Student: The target is a nuclear transport factor 2 family protein from a Flavobacterium species.

Target sequence: MNKLKKIPLLSSLFFLVLIGCNNNDDKNSSQNSDEIALLSQETKKVVEHHLEAFIQGDVDKTLEDYTDDSVLISEGINEQGYVKGLAQIRANFENVYANYFPPTTTNFTLETMTVSGETAHITWTSATTDYTTDTFVVRNGKIVAQTFAAKYKQ

Starting nanobody, numbered sequentially along the chain: QVQLVESGGGSVQAGGSLRLSCAASGYTDSIKSVAWFRQAPGKGDERVAVILTTLGITNYADSVKGRFTISQDNAKNTVYLQMNSLKPEDTALYYCASSGKITLSTEYDNWGQGTQVTVSS

A model of the two together, with the target as the first chain:
Amino acid sequence: MNKLKKIPLLSSLFFLVLIGCNNNDDKNSSQNSDEIALLSQETKKVVEHHLEAFIQGDVDKTLEDYTDDSVLISEGINEQGYVKGLAQIRANFENVYANYFPPTTTNFTLETMTVSGETAHITWTSATTDYTTDTFVVRNGKIVAQTFAAKYKQ
Amino acid sequence: QVQLVESGGGSVQAGGSLRLSCAASGYTDSIKSVAWFRQAPGKGDERVAVILTTLGITNYADSVKGRFTISQDNAKNTVYLQMNSLKPEDTALYYCASSGKITLSTEYDNWGQGTQVTVSS
């Protein structure tokens, strides 16, 4: 099903709750920065392993980074817009590597990777897409949530 | 900013082997992908092998899979193409290209001049 939909721009009302605390704890800020840096290293390793598996079209290797609690969200992935758990995620990547991004013809190019703590965002291009993006949430060395969106070439 | 120089081409009989070298200089820390291309007379460019140098991942054209091996020596800033079981249809100008992106596409930033490989019957 080839549906090209604009993802609605989520207009959000920003609630800024100002808590009247004049003390910034530099110790907590430093510890938080160190913790984010370590989490960022772990997150990056998981995403790089995912990219390796994707480039190879290796479904077994791909599934190493997911659990039964993992959710993959994408417009057009199915009627409900997401798959959950190892069985559904496996079936999704079998379909992806056979029909959408075969390793021999995809011509993958990583354009950006941004990692902060447990979250990574990538943008990439391919033989069939002008703009492709994923967001990953990584916990305990596993992808617990992932989004995907693409602008397909005409 | 990146210069690529190929070497190792020459003439060999069918069934023989050659090893090509792609030596990089300049801003070599920026290199994230290196590919070998070949151009046979009357044909367009064919990418025969690519290595994603930061990930260590390799990919090959079907025409050379199992016969050619791409590898890297980061200490020498050099990428190799080991070509075994050569066939007359492997005759081509071989050249390397590099990119500052992790890429399996055919669009590269820097290109070498090439080295001729001739495989006789």

Tutor: The structures and binding effects here are model predictions, so experiments might show something different.

Student: How do the replacements L55P, I102N and L104E affect recognition of the target?

Tutor: Predicted recognition suffers badly. In the binder, CDR2's Leu55 rests on target Glu48, while CDR3's Ile102 and Leu104 form backbone hydrogen bonds with target Leu110 and Phe108. Their side chains also pack there, with Leu104 reaching target Ile55 and Asn107. The variant has no reliable pose, perhaps because it loses so much hydrophobic surface at once.

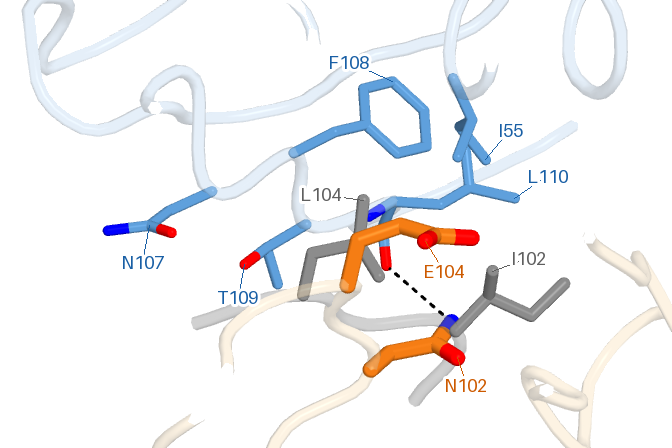
L104E and I102N near target Ile55, Phe108 and Leu110, with old side chains gray, new ones orange and target residues blue. Here and below, any dashes link polar atoms that lie close in one sampled model; the text goes by what most predictions agree on, which may be fewer bonds.

Student: Would I57V, S99V and S105G strengthen the grip?

Tutor: No, the modelled grip is far weaker. Binder Ile57 lies against Glu52 and Ile55 on a target helix. In CDR3, Ser99 has no steady contact and Ser105 only brushes the target. Glycine might loosen that loop, but no dependable complex emerges to check this.

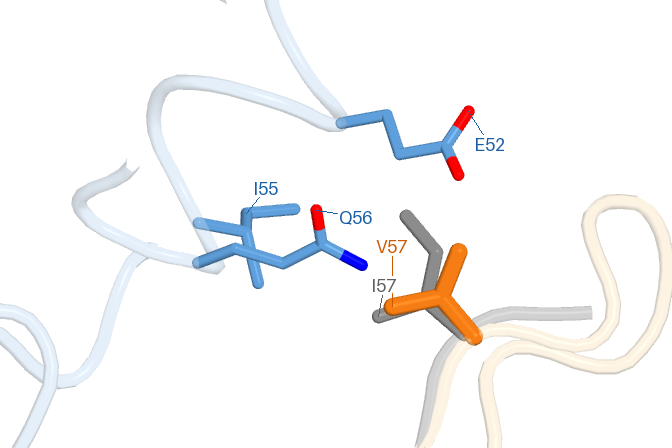
I57V overlaid on the parent pose, beside target Glu52, Ile55 and Gln56.

Student: True or false: I57H with T103V and L104M would outperform the parent sequence.

Tutor: False, it is predicted to fall far short, with no settled binding mode. Binder Thr103 hydrogen-bonds to target Thr109, which valine's side chain cannot do. That may matter, though the binder's contacts with target Ile55 through positions 57 and 104 could also be disturbed.

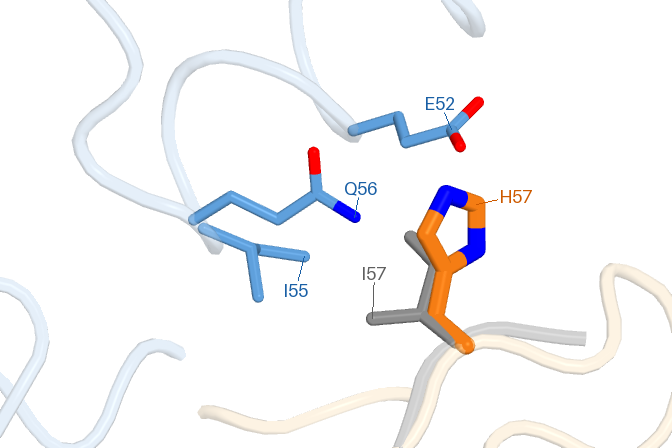
I57H overlaid on the parent pose, beside target Glu52, Ile55 and Gln56.

Student: Could K101R and I102W boost affinity?

Tutor: Yes, predicted affinity rises, and this becomes the parent sequence. Binder Arg101 keeps lysine's salt bridge to target Glu111, though not its packing there. Trp102 keeps the backbone bond and packing with target Leu110. Binder Leu55 shifts from target Glu48 to Leu110, Ile57 gains target Leu51, and Leu104 loses its packing on target Asn107. Better hydrophobic burial may explain the gain, but neither replacement can claim it alone.

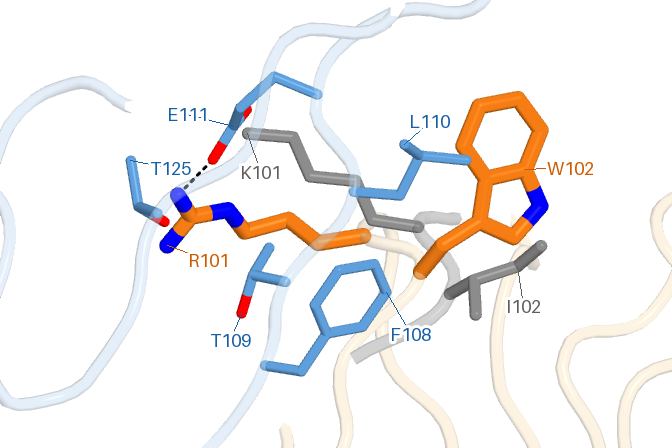
I102W and K101R beside target Thr109, Leu110 and Glu111.

Student: What do W102V and L104Y do to recognition?

Tutor: It drops sharply in the prediction, and the pose becomes uncertain. Valine offers target Leu110 less surface than tryptophan, while tyrosine may crowd the spot where binder Leu104 meets target Ile55 and Phe108.

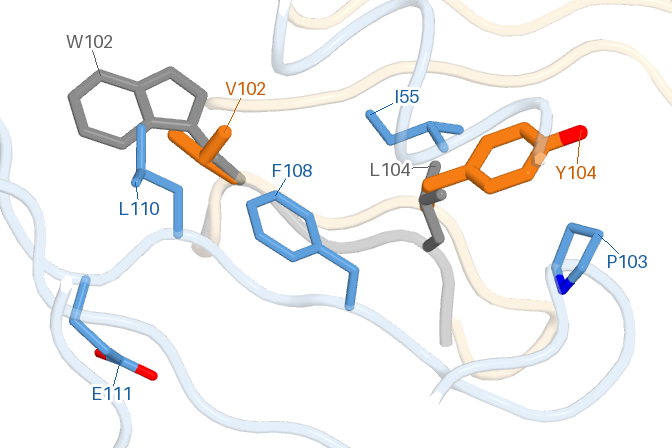
L104Y and W102V near target Ile55, Phe108 and Leu110.

Student: Would L52A, L55F and I57F tighten binding?

Tutor: No, computed binding is much weaker. In the binder's CDR2, Leu52 grazes target Ile55, Leu55 contacts target Leu110, and Ile57 sits on target Leu51 and Glu52. The new rings may be too bulky here, although the variant lacks a trustworthy pose.

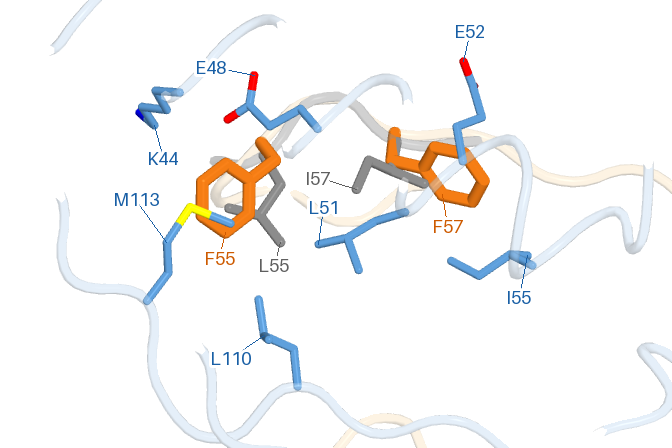
L55F and I57F overlaid on the parent pose, near target Leu51, Glu52 and Leu110.

Student: True or false: I57V with G100N would beat the parent sequence.

Tutor: False, it is expected to do far worse. Binder Val57 trades target Leu51 for Ile55 while keeping Glu52, and binder Leu55 returns to target Glu48. Binder position 100 has no steady contact before or after. These modest shifts don't explain the drop; CDR3 may need glycine's flexibility.

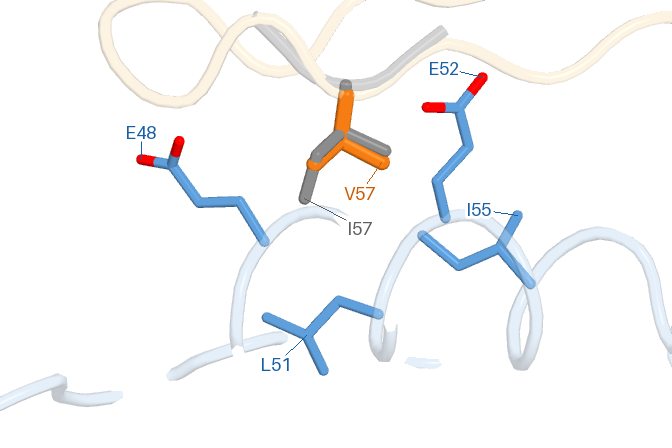
I57V beside target Glu48, Leu51, Glu52 and Ile55.

Student: Could N59S, W102Y and S105E raise affinity?

Tutor: No, predicted affinity falls steeply, with no convincing pose. Binder Asn59, Trp102 and Ser105 touch target Ile55, Leu110 and Asn107 respectively. Tyrosine stays aromatic, but serine shortens one contact and glutamate adds charge at another, so the cause is unresolved.

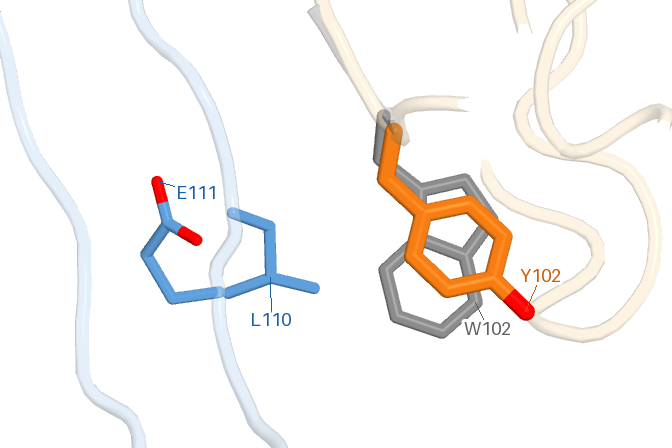
W102Y beside target Leu110 and Glu111.

Student: How does recognition respond to R101K and T103Y?

Tutor: It suffers greatly in the model, which cannot place the binder reliably. Lysine already pairs with target Glu111 in the starting design, so I suspect tyrosine more: it displaces the small hydroxyl side chain that bonds to target Thr109.

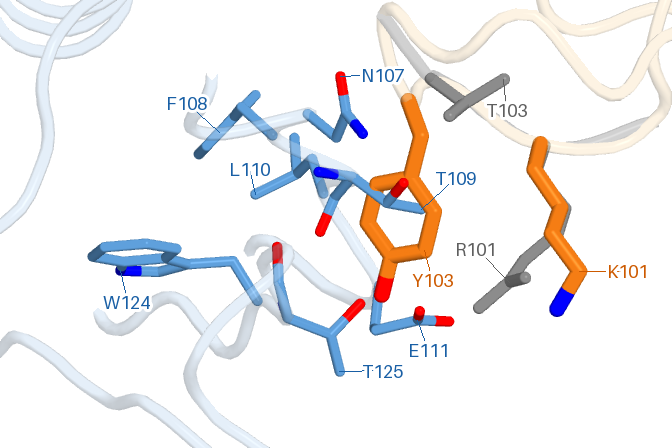
T103Y and R101K overlaid on the parent pose, near target Phe108, Thr109 and Glu111.

Student: Would L55F and L104Y give a firmer hold?

Tutor: No, the predicted hold is far weaker and its geometry uncertain. The binder's leucines pack against target Leu110 and Ile55 respectively. Rigid rings may fit poorly there, though neither appears without other changes.

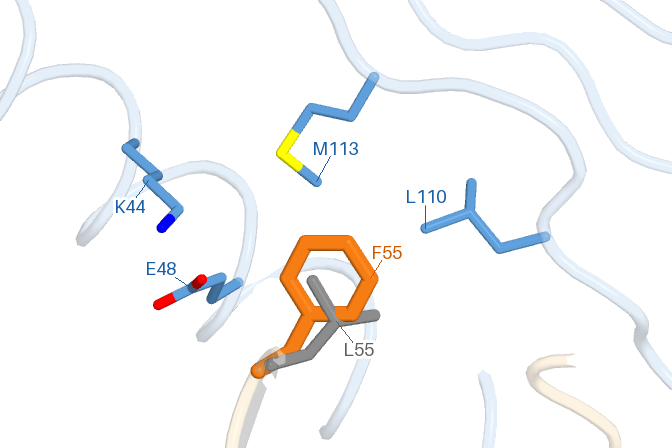
L55F overlaid on the parent pose, near target Glu48, Leu110 and Met113.

Student: True or false: I57Y, T58R and R101N would improve on the parent sequence.

Tutor: False, they are predicted to do much worse, without a clear pose. Asparagine cannot keep the salt bridge to target Glu111. Tyrosine adds bulk by target Leu51 and Glu52, and arginine replaces a threonine that only skims target Glu52 and Gln56. Any of these could contribute.

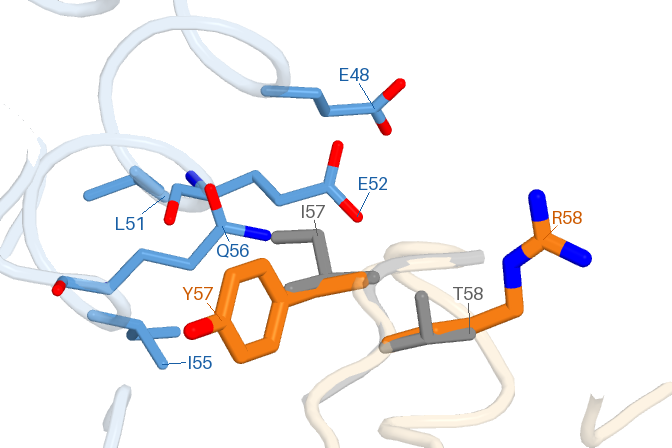
I57Y and T58R overlaid on the parent pose, near target Leu51, Glu52 and Gln56.

Student: Could I57R and S105I enhance binding?

Tutor: No, expected binding declines sharply, and no credible pose remains. Despite target Glu52 nearby, arginine may suit the hydrophobic contact with target Leu51 poorly. Isoleucine also puts a larger, nonpolar group beside target Asn107.

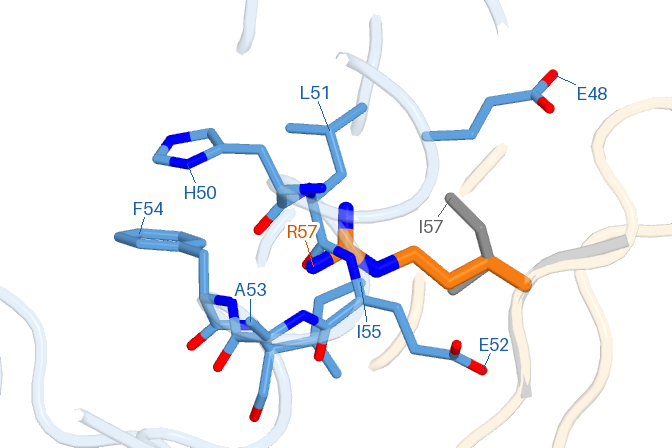
I57R overlaid on the parent pose, near target Glu48, Leu51 and Glu52.

Student: What effect do T58V and S105T have on recognition?

Tutor: Predicted recognition worsens. Binder Val58 still grazes target Glu52 and Gln56, Thr105 still meets target Asn107, and binder Leu55 gains target Met113. The contacts offer no clear explanation, though valine lacks a hydroxyl for those polar neighbours.

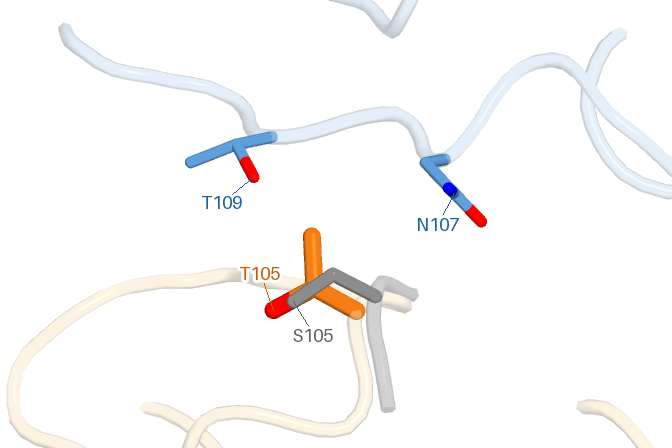
S105T beside target Asn107 and Thr109.

Student: Would V34I, I57V and L104D strengthen the grip?

Tutor: Yes, the modelled grip strengthens, and this becomes the parent sequence. Binder Val57 keeps target Leu51 and Glu52 and adds Glu48 and Ile55. Binder Thr58 gains a backbone hydrogen bond to target Gln56, while Asn59 packs on Gln56 and bonds to target Ile55's backbone. Asp104 preserves leucine's contact with target Ile55 and backbone bond to Phe108. CDR1 position 34 still has no steady contact.

Student: So does valine deserve the credit?

Tutor: Not by itself, since I57V also appears in earlier rounds with much poorer predictions. This combination seems to seat CDR2 closer to the helix.

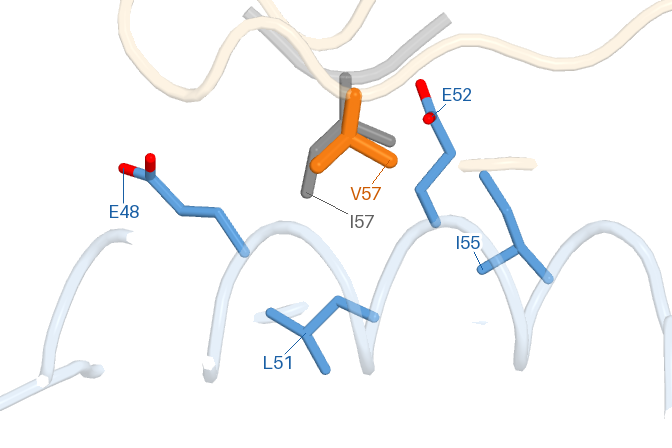
I57V against target Glu48, Leu51, Glu52 and Ile55.

Student: True or false: L52I with D104Y would surpass the parent sequence.

Tutor: False, it is predicted to trail far behind, with no stable placement. Binder Leu52 only brushes target Phe108, whereas Asp104 bonds to its backbone. Every variant with Tyr104 fares badly, suggesting limited room beside target Ile55.

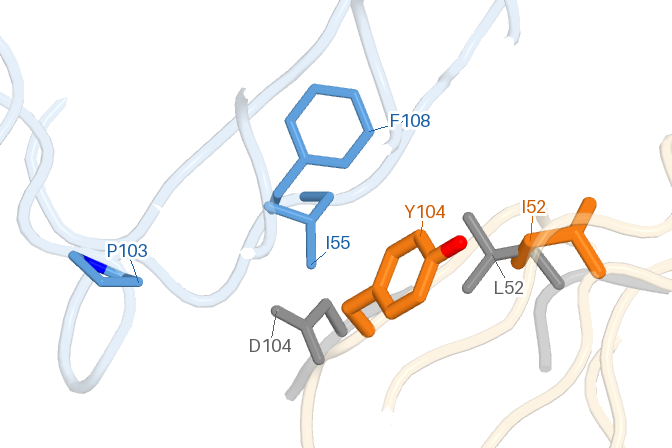
D104Y and L52I near target Ile55, Pro103 and Phe108.

Student: Could V57F, T103F and S105D increase affinity?

Tutor: No, computed affinity is far lower, and the binder sits differently. Its Phe57 moves from the helix to target Leu110 and Glu111. Phe103 loses threonine's hydrogen bonds to target Phe108 and Thr109, packing instead around target Val47, Leu51, Leu110 and Met113. Asp105 loses target Asn107. The new packing apparently cannot compensate for the original arrangement.

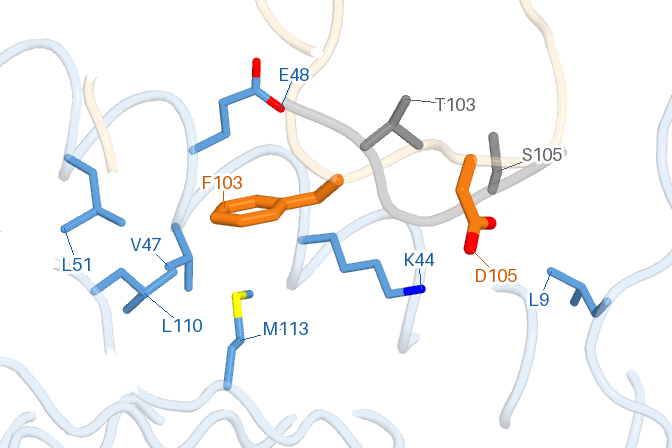
T103F and S105D with the parent overlaid on the new pose, near target Val47, Leu51, Leu110 and Met113.

Student: How do L52Y, L55F and G56S change recognition?

Tutor: Predicted recognition deteriorates greatly, leaving the pose unresolved. Binder Leu52 lightly touches target Phe108, Leu55 skims target Glu48, Leu110 and Met113, and Gly56 grazes target Glu52. Enlarging them all may crowd CDR2 or distort its turn.

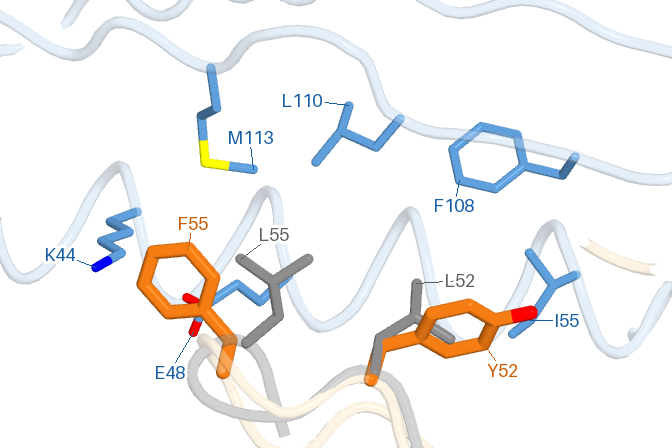
L55F and L52Y overlaid on the parent pose, near target Glu48, Phe108 and Leu110.

Student: Which design comes out best overall?

Tutor: The one carrying V34I, I57V, K101R, I102W and L104D. Its predicted binding is far better than the starting design's, with moderate confidence in the interface.

Final sequence: QVQLVESGGGSVQAGGSLRLSCAASGYTDSIKSIAWFRQAPGKGDERVAVILTTLGVTNYADSVKGRFTISQDNAKNTVYLQMNSLKPEDTALYYCASSGRWTDSTEYDNWGQGTQVTVSS

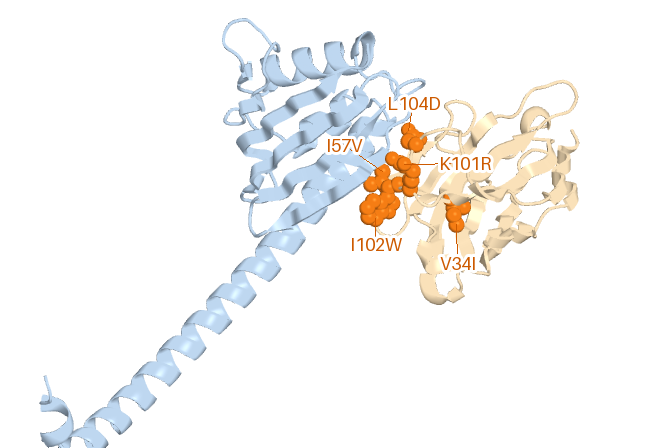
The whole final complex, with the target pale blue, the binder pale orange and side chains that differ from the start as orange spheres.

Student: What does this target want from a binder?

Tutor: The predictions favor a CDR3 whose backbone pairs with target Phe108 and Leu110 through binder positions 104 and 102. Along it, they favor a positive residue at 101 for target Glu111, tryptophan at 102 against target Leu110, and threonine at 103 bonding to target Thr109. Leucine or aspartate fits at 104, and small serine at 105 meets target Asn107.

On the target helix, they favor a compact aliphatic residue at binder position 57, spanning target Glu48, Leu51, Glu52 and Ile55. Polar Thr58 and Asn59 in the binder then supply hydrogen bonds to target Glu52, Ile55 and Gln56.

They disfavor aromatic rings at binder positions 55, 57, 103 and 104, and losing the charge at 101. Since every round combines replacements, these remain inferences about individual positions.